Tuning a minibinder against a Bacteroidota endonuclease

The target was an endonuclease from Bacteroidota, or possibly one domain of it. The site was an exposed β-strand edge flanked by helices and loops.

Target sequence: MLNSQKGFHSYYIYILTNKYRSTFYIGVTNNLKLRLQKHKENIETKANTFAAKYNIEFLVYYEKFIWIHEAIAREKELKKWRRDKKIELIKESNPTFEFLDF

Starting minibinder, 76 residues: MVSIDFTNIPEMNRADVVRVIRDALGENPDESDREVSFDVYDETDAGERMSAVEAALRAAGYDVRDFGFTFSEDDQ

All structures were computed, so read every effect on binding as a prediction rather than a measurement.

At the start, the binder's third strand paired with target Phe24 and Ile26. Its second helix lay against target Phe50 and Tyr54, and its first strand reached target Lys79 and Arg83. Each step mutated the best design so far, called the parent, and was compared with it.

1. The binder bearing Phe71Tyr was predicted to stick to the target far worse than the parent. Binder Phe71 had made backbone hydrogen bonds with target Phe24 and Ile26 while resting against Tyr25 and Phe50. The mutation added only a hydroxyl, yet the variant could not be placed reliably on the target, leaving no contacts to explain why. It was dropped.

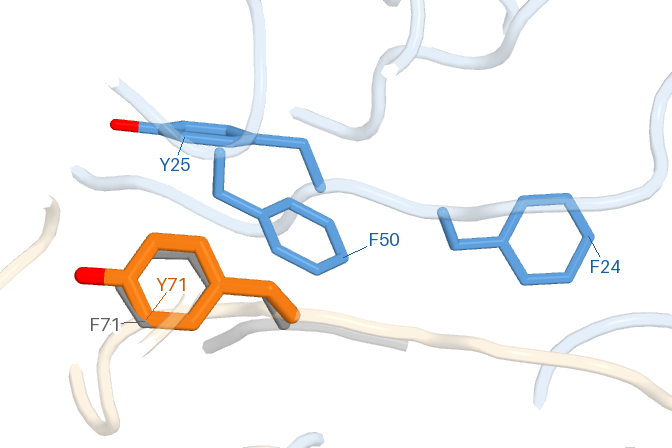
Phe71Tyr laid onto the parent's pose, with the old side chain gray, the new one orange, and target Phe24, Tyr25 and Phe50 blue. In every panel, a dashed line is a polar contact in that particular model; the text follows the consensus of the predictions, so the two can differ.

2. Next came the binder carrying Phe69His/Phe71Tyr, which outperformed the parent in predicted binding. Binder Tyr71 made the same contacts as the phenylalanine, while His69 kept the backbone bond to target Phe24 and also reached target Tyr54. Since Phe71Tyr alone had fared badly, His69 apparently made the difference, perhaps through that added contact, though it was never tried without Tyr71. Both mutations were kept.

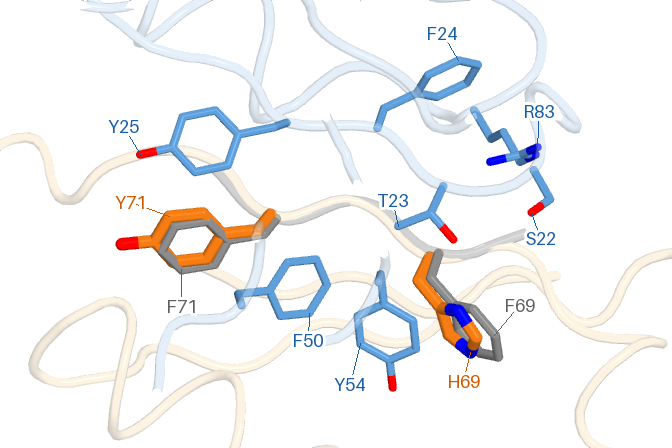
Phe69His/Phe71Tyr with nearby target residues, including Phe24, Tyr25, Phe50 and Tyr54.

3. Under Ser3Gln, the computed affinity moved upward. Ser3, on the binder's first strand, had no lasting contact with the target. Glutamine hydrogen-bonded to the backbone of target Lys79 and Trp81, and to target Lys86. Its longer amide side chain probably bridged a gap that serine could not, and this design became the parent.

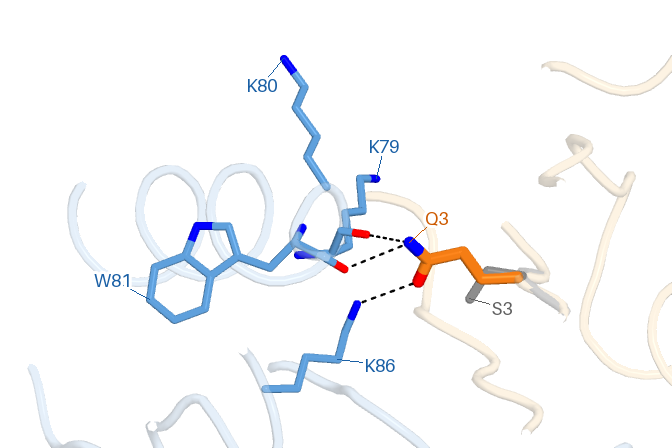
Ser3Gln beside target Lys79, Lys80, Trp81 and Lys86.

4. Following Ser72Pro, the modeled complex was far less stable. Binder Ser72 had touched target Lys79 from the pairing strand, and the proline variant had no dependable binding mode. Proline lacks an amide hydrogen and restricts the backbone, so it likely distorted the strand between two residues bonded to target Ile26. The parent stood.

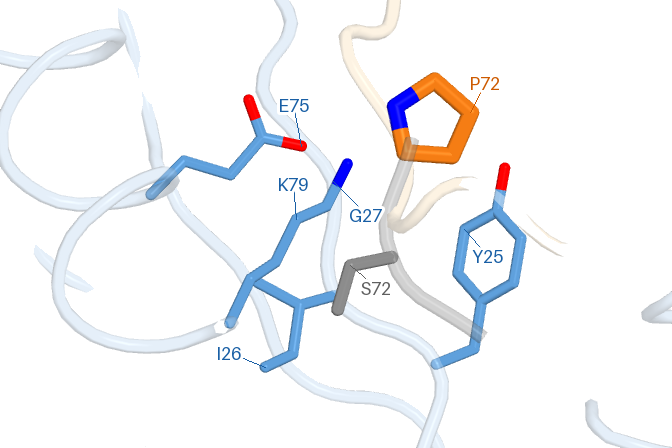
Ser72Pro with target Tyr25, Ile26, Gly27, Glu75 and Lys79.

5. Thr44Phe/Met50Tyr/Glu73Ile was worth a look, because it severely impaired predicted binding. In the parent, binder Thr44 bonded to the backbone of target Asn48, and binder Met50 lay against target Phe50 and Tyr54. Binder Glu73 hydrogen-bonded to target Tyr25, Ile26 and Val28 and formed a salt bridge with Arg35. The variant gave no trustworthy complex and was discarded. Losing the carboxylate was a plausible cause, but the three mutations came together.

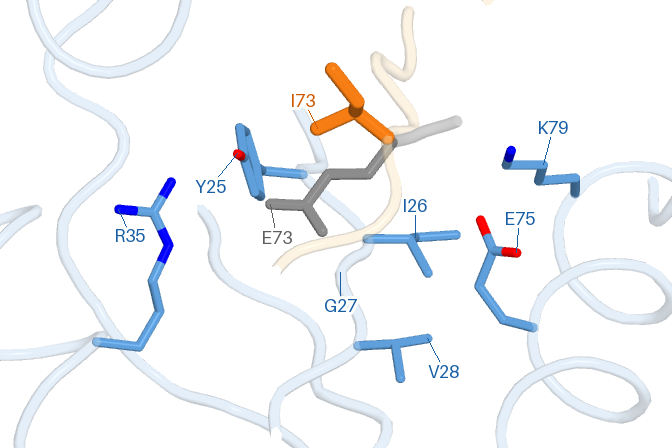
Glu73Ile among target residues including Tyr25, Ile26, Val28 and Arg35.

6. The binder bearing Glu35Arg was expected to hold the target far more weakly than the parent. Glu35, on the binder's second strand, had only grazed target Trp81, Arg82 and Arg83. Arginine bonded to the backbone of target Lys80 and Trp81 and leaned on Arg82. Those gains did not explain the loss, although placing a positive charge beside this basic stretch may have. Glutamate stayed.

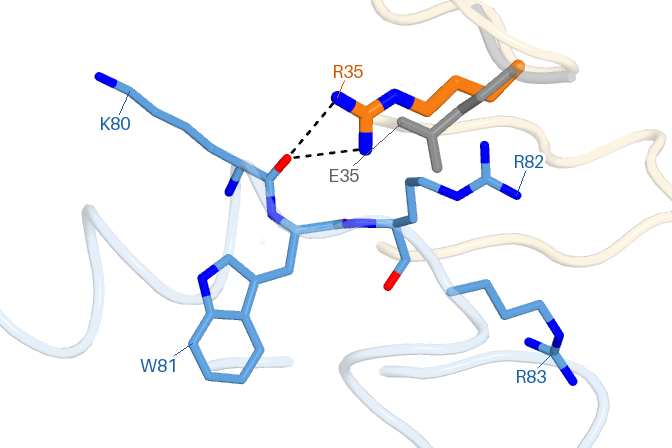
Glu35Arg next to target Lys80, Trp81, Arg82 and Arg83.

7. The binder carrying Met1Arg/Ala46Met/Glu73Arg fell far short of the parent in predicted binding. Binder Met1 had rested on target Lys79, binder Ala46 on target Phe50, and binder Glu73 had paired with target Arg35. No convincing arrangement emerged for the variant, and it was set aside. Both arginines could have met like charges, and methionine might have crowded the helix contact, but none could be blamed individually.

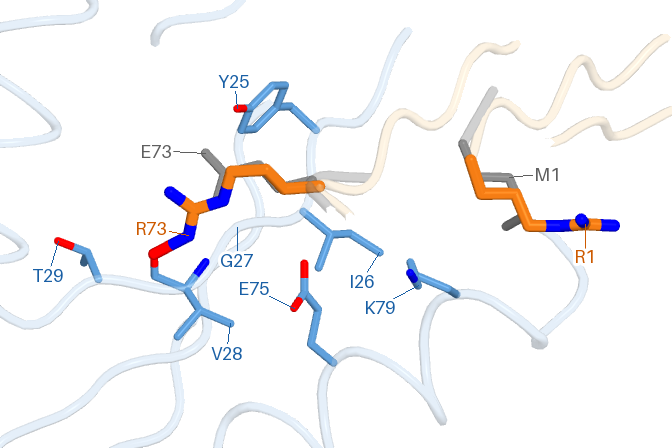
Met1Arg and Glu73Arg with target residues including Tyr25, Val28, Glu75 and Lys79.

8. Under Ser51Ala/Tyr71Val, the predicted affinity dropped steeply. Binder Ser51 had hydrogen-bonded to target Lys53, whereas alanine merely brushed target Tyr54. Binder Val71 kept the strand pairing and still touched target Tyr25 and Phe50, but binder Glu73 stopped packing against Tyr25. Either the missing hydrogen bond or the missing ring could have mattered, and neither mutation was kept.

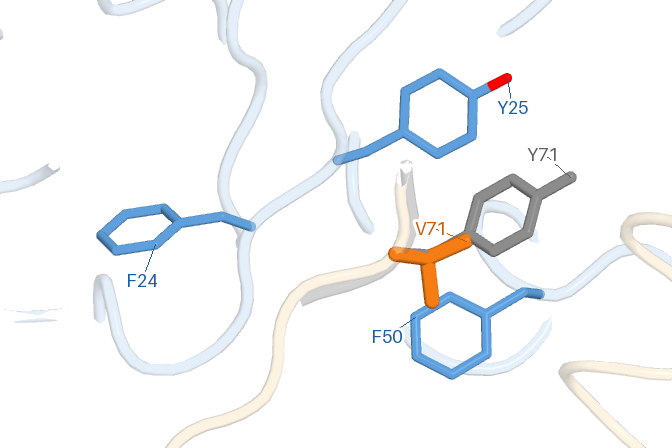
Tyr71Val against target Phe24, Tyr25 and Phe50.

9. Following Met50Tyr, the complex was computed to be less stable. The binder's new tyrosine met target Phe50 and Tyr54, as methionine had. Nearby, target Lys53 traded its bond with binder Ser51 for one with the backbone of binder Gly47, and binder Glu54 lost its packing on target Tyr54. The rigid ring probably shifted the fit of the helix, and methionine remained.

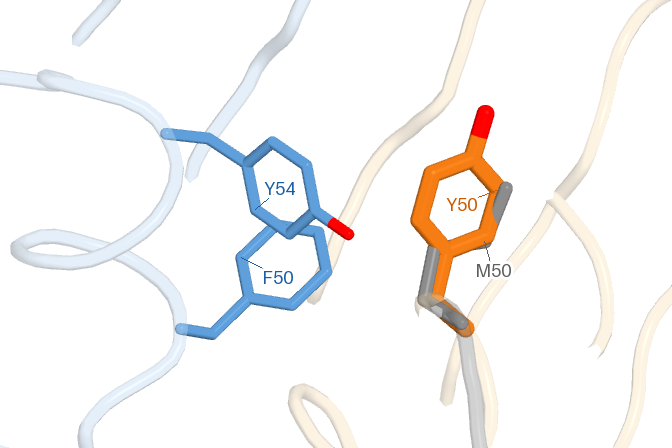
Met50Tyr beside target Phe50 and Tyr54.

10. His69Tyr deserved a look, because it improved predicted binding. In this parent, binder His69 lay against target Thr23 and no longer against Tyr54. Tyrosine preserved the backbone bond to target Phe24 and packed on target Tyr54, suggesting that the larger ring reached this aromatic neighbor more readily. The mutation was carried forward.

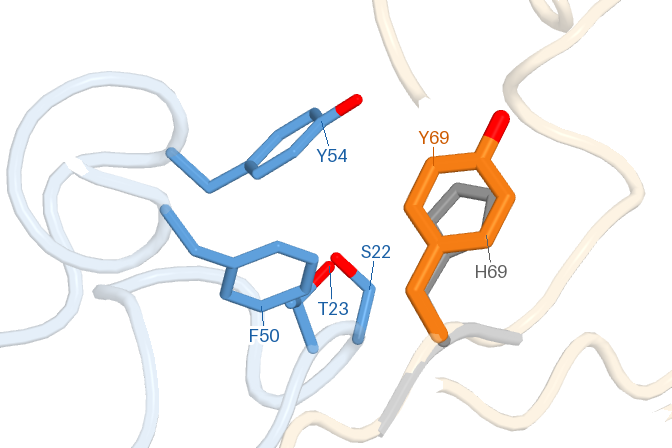
His69Tyr with target Ser22, Thr23, Phe50 and Tyr54.

11. The binder bearing Thr70Ile was predicted to stick about as well as the parent. Both side chains touched target Phe24, Ile26 and Lys86, and isoleucine added Arg83. Elsewhere, binder Glu35 gained a bond to the backbone of target Arg83, and binder Asp74 a salt bridge with target Lys79. However, binder Gln3 lost its bond to target Lys79, and binder Asp75 its bridge to target Lys76. The exchanges seemed to cancel, and threonine stayed.

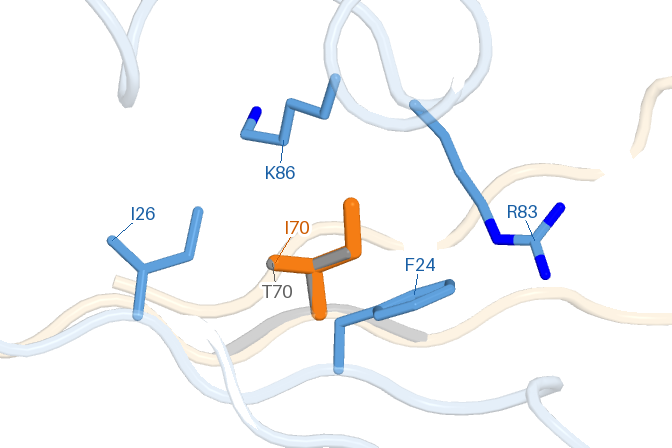
Thr70Ile among target Phe24, Ile26, Arg83 and Lys86.

12. Next came the binder carrying Gly68Pro, which badly underperformed the parent in modeled binding. Binder Gly68 had skimmed target Ser22 and Arg83, while proline rested on Arg83. The contacts offered no explanation, but proline may have strained the backbone leading into the strand pairing. It was not retained.

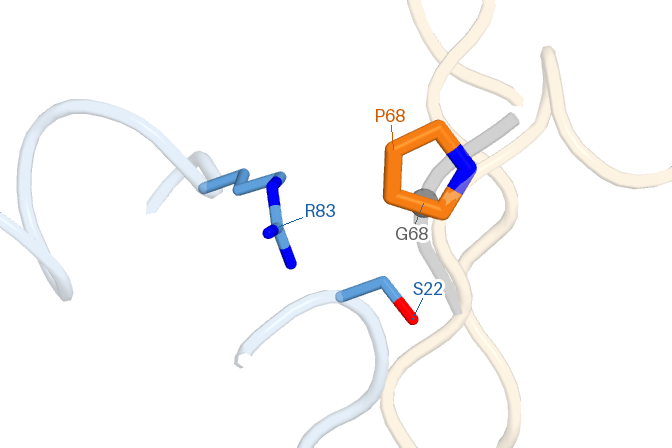
Gly68Pro near target Ser22 and Arg83.

13. Under Arg34Tyr/Gly47Ala/Ser72Thr, the computed affinity rose. Binder Arg34, in a loop, had paired with target Asp84 but sat near the like charge of target Arg82, whereas tyrosine packed against that arginine. Binder Ala47 settled on target Thr49, and binder Thr72 added target Ile26 and Glu75 to its Lys79 contact. Salt bridges formed from binder Glu54 and Asp74 to target Lys53 and Lys79, while those from binder Asp33 and Asp75 disappeared. Reduced repulsion and fuller packing could both have helped. All three mutations were kept, with their separate shares unknown.

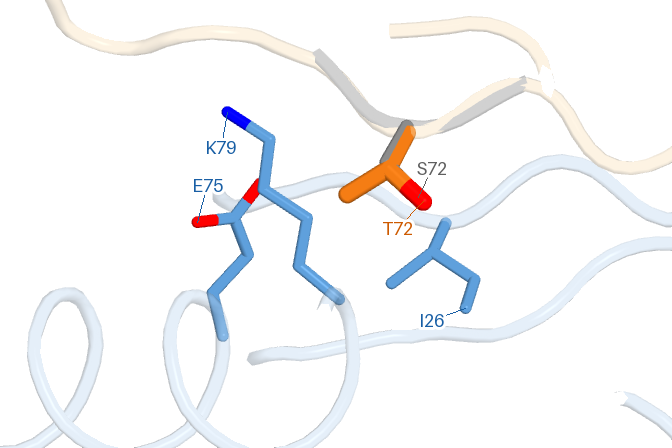
Ser72Thr with target Ile26, Glu75 and Lys79.

14. Following Tyr71Trp, the predicted complex was less stable. The binder's tryptophan retained the backbone bonds to target Phe24 and Ile26 and the packing on Tyr25 and Phe50, so the contacts did not account for the decline. The bulkier indole may simply have fitted less well, and tyrosine stayed.

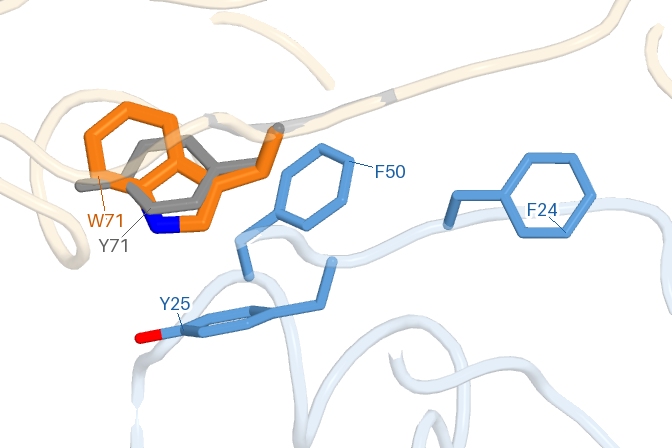
Tyr71Trp against target Phe24, Tyr25 and Phe50.

15. Gln3Thr/Thr72Pro merited attention, because it greatly weakened predicted binding. The variant found no reliable position on the target and was dropped. Threonine was probably too short to replace binder Gln3's bonds to target Lys79, Trp81 and Lys86. Proline replaced binder Thr72, which had packed on target Ile26, Glu75 and Lys79, and step 4 suggested that it alone could have sufficed.

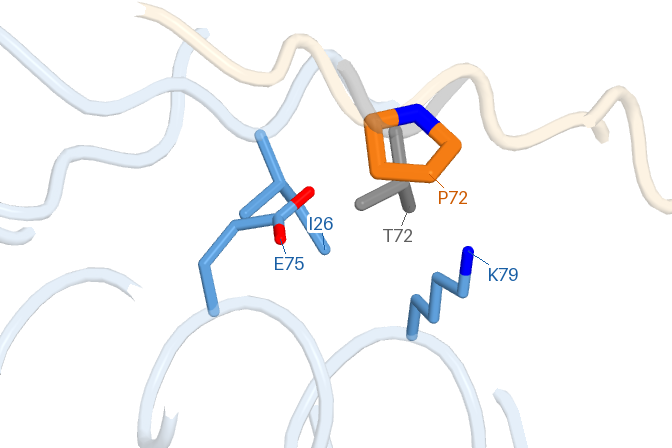
Thr72Pro beside target Ile26, Glu75 and Lys79.

16. The binder bearing Glu43Gln/Asp74Leu/Asp75Asn was modeled as sticking far worse than the parent. Binder Gln43 kept the bonds to the backbone of target Phe50 and Ala51 and added one to Tyr25, but no longer packed on Phe50. Binder Leu74 gave up the salt bridge with target Lys79, while binder Asn75 gained a bond to target Glu75. Removing three negative charges facing a largely basic site may have been the cost, though no mutation was isolated. The parent was unchanged.

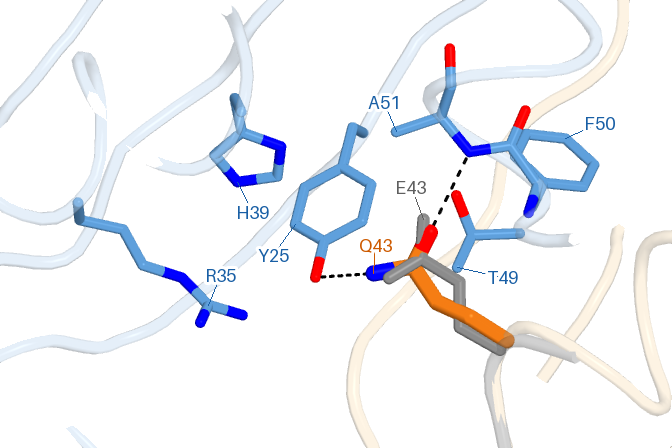
Glu43Gln with target residues including Tyr25, Thr49, Phe50 and Ala51.

17. The binder carrying Tyr71Val trailed the parent by a wide margin in predicted binding. Valine kept the same target partners, but binder Glu43, Ala47 and Glu48 lost their contacts with target Phe50, Thr49 and Asn48, respectively. The ring therefore seemed to help seat the neighboring helix, and this mutation alone might have explained step 8. Tyrosine was retained.

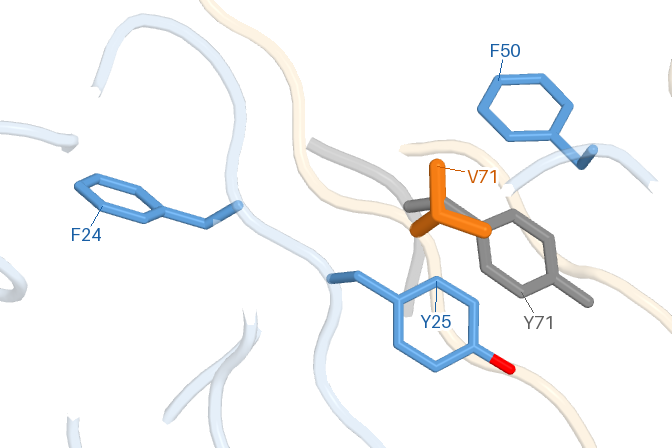
Tyr71Val with target Phe24, Tyr25 and Phe50.

18. Under Glu54Phe, the expected affinity moved downward. The binder's phenylalanine still touched target Tyr54 but lost glutamate's hydrogen bond to it and the salt bridge with target Lys53. Binder Ala47 and Ser51 exchanged their earlier contacts for new ones around those two residues, and binder Glu48 let go of target Asn48. Packing apparently could not replace the polar links, and the mutation was rejected.

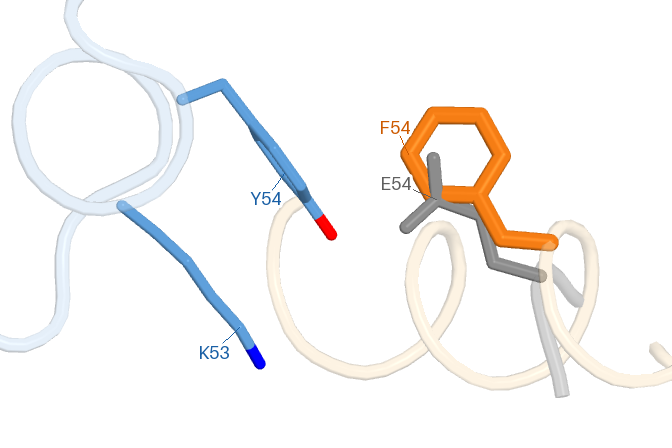
Glu54Phe next to target Lys53 and Tyr54.

The best design came from step 13 and was predicted to bind far better than the start. It carried Ser3Gln/Arg34Tyr/Gly47Ala/Phe69Tyr/Phe71Tyr/Ser72Thr.

Final sequence: MVQIDFTNIPEMNRADVVRVIRDALGENPDESDYEVSFDVYDETDAAERMSAVEAALRAAGYDVRDFGYTYTEDDQ

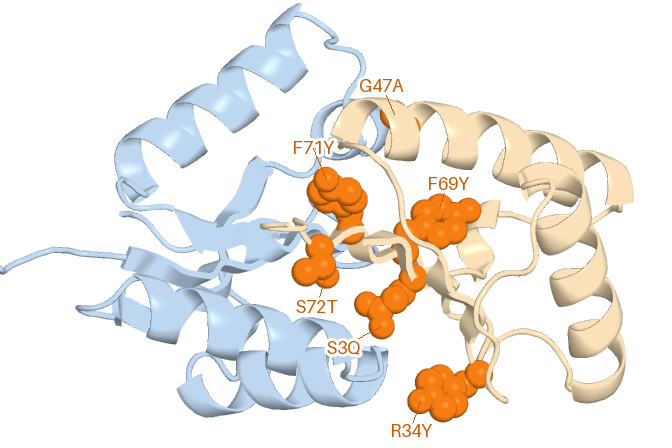
The whole final complex, with the target pale blue, the binder pale orange, and side chains that differ from the start as orange spheres.

Overall, the predictions favored a binder strand paired with target Phe24 and Ile26, backed by a helix covering target Phe50 and Tyr54. On that binder strand they preferred Tyr69, reaching target Tyr54, and tyrosine over valine or tryptophan at 71, although Tyr71 fared badly alongside Phe69. Position 70 accepted threonine or isoleucine. In the binder's helix, flexible Met50 and charged Glu54 beat aromatic replacements, and on its first strand Gln3 supplied a long hydrogen-bonding side chain. Binder Tyr34, Ala47 and Thr72 were favored as a group, and support for acidic Glu43, Glu73 and Asp74 likewise came only from combined mutations. The predictions argued against proline in the pairing strand, arginine facing the target's basic stretch from Lys79 to Arg83, and stripping carboxylates that paired with the target's lysines and arginines.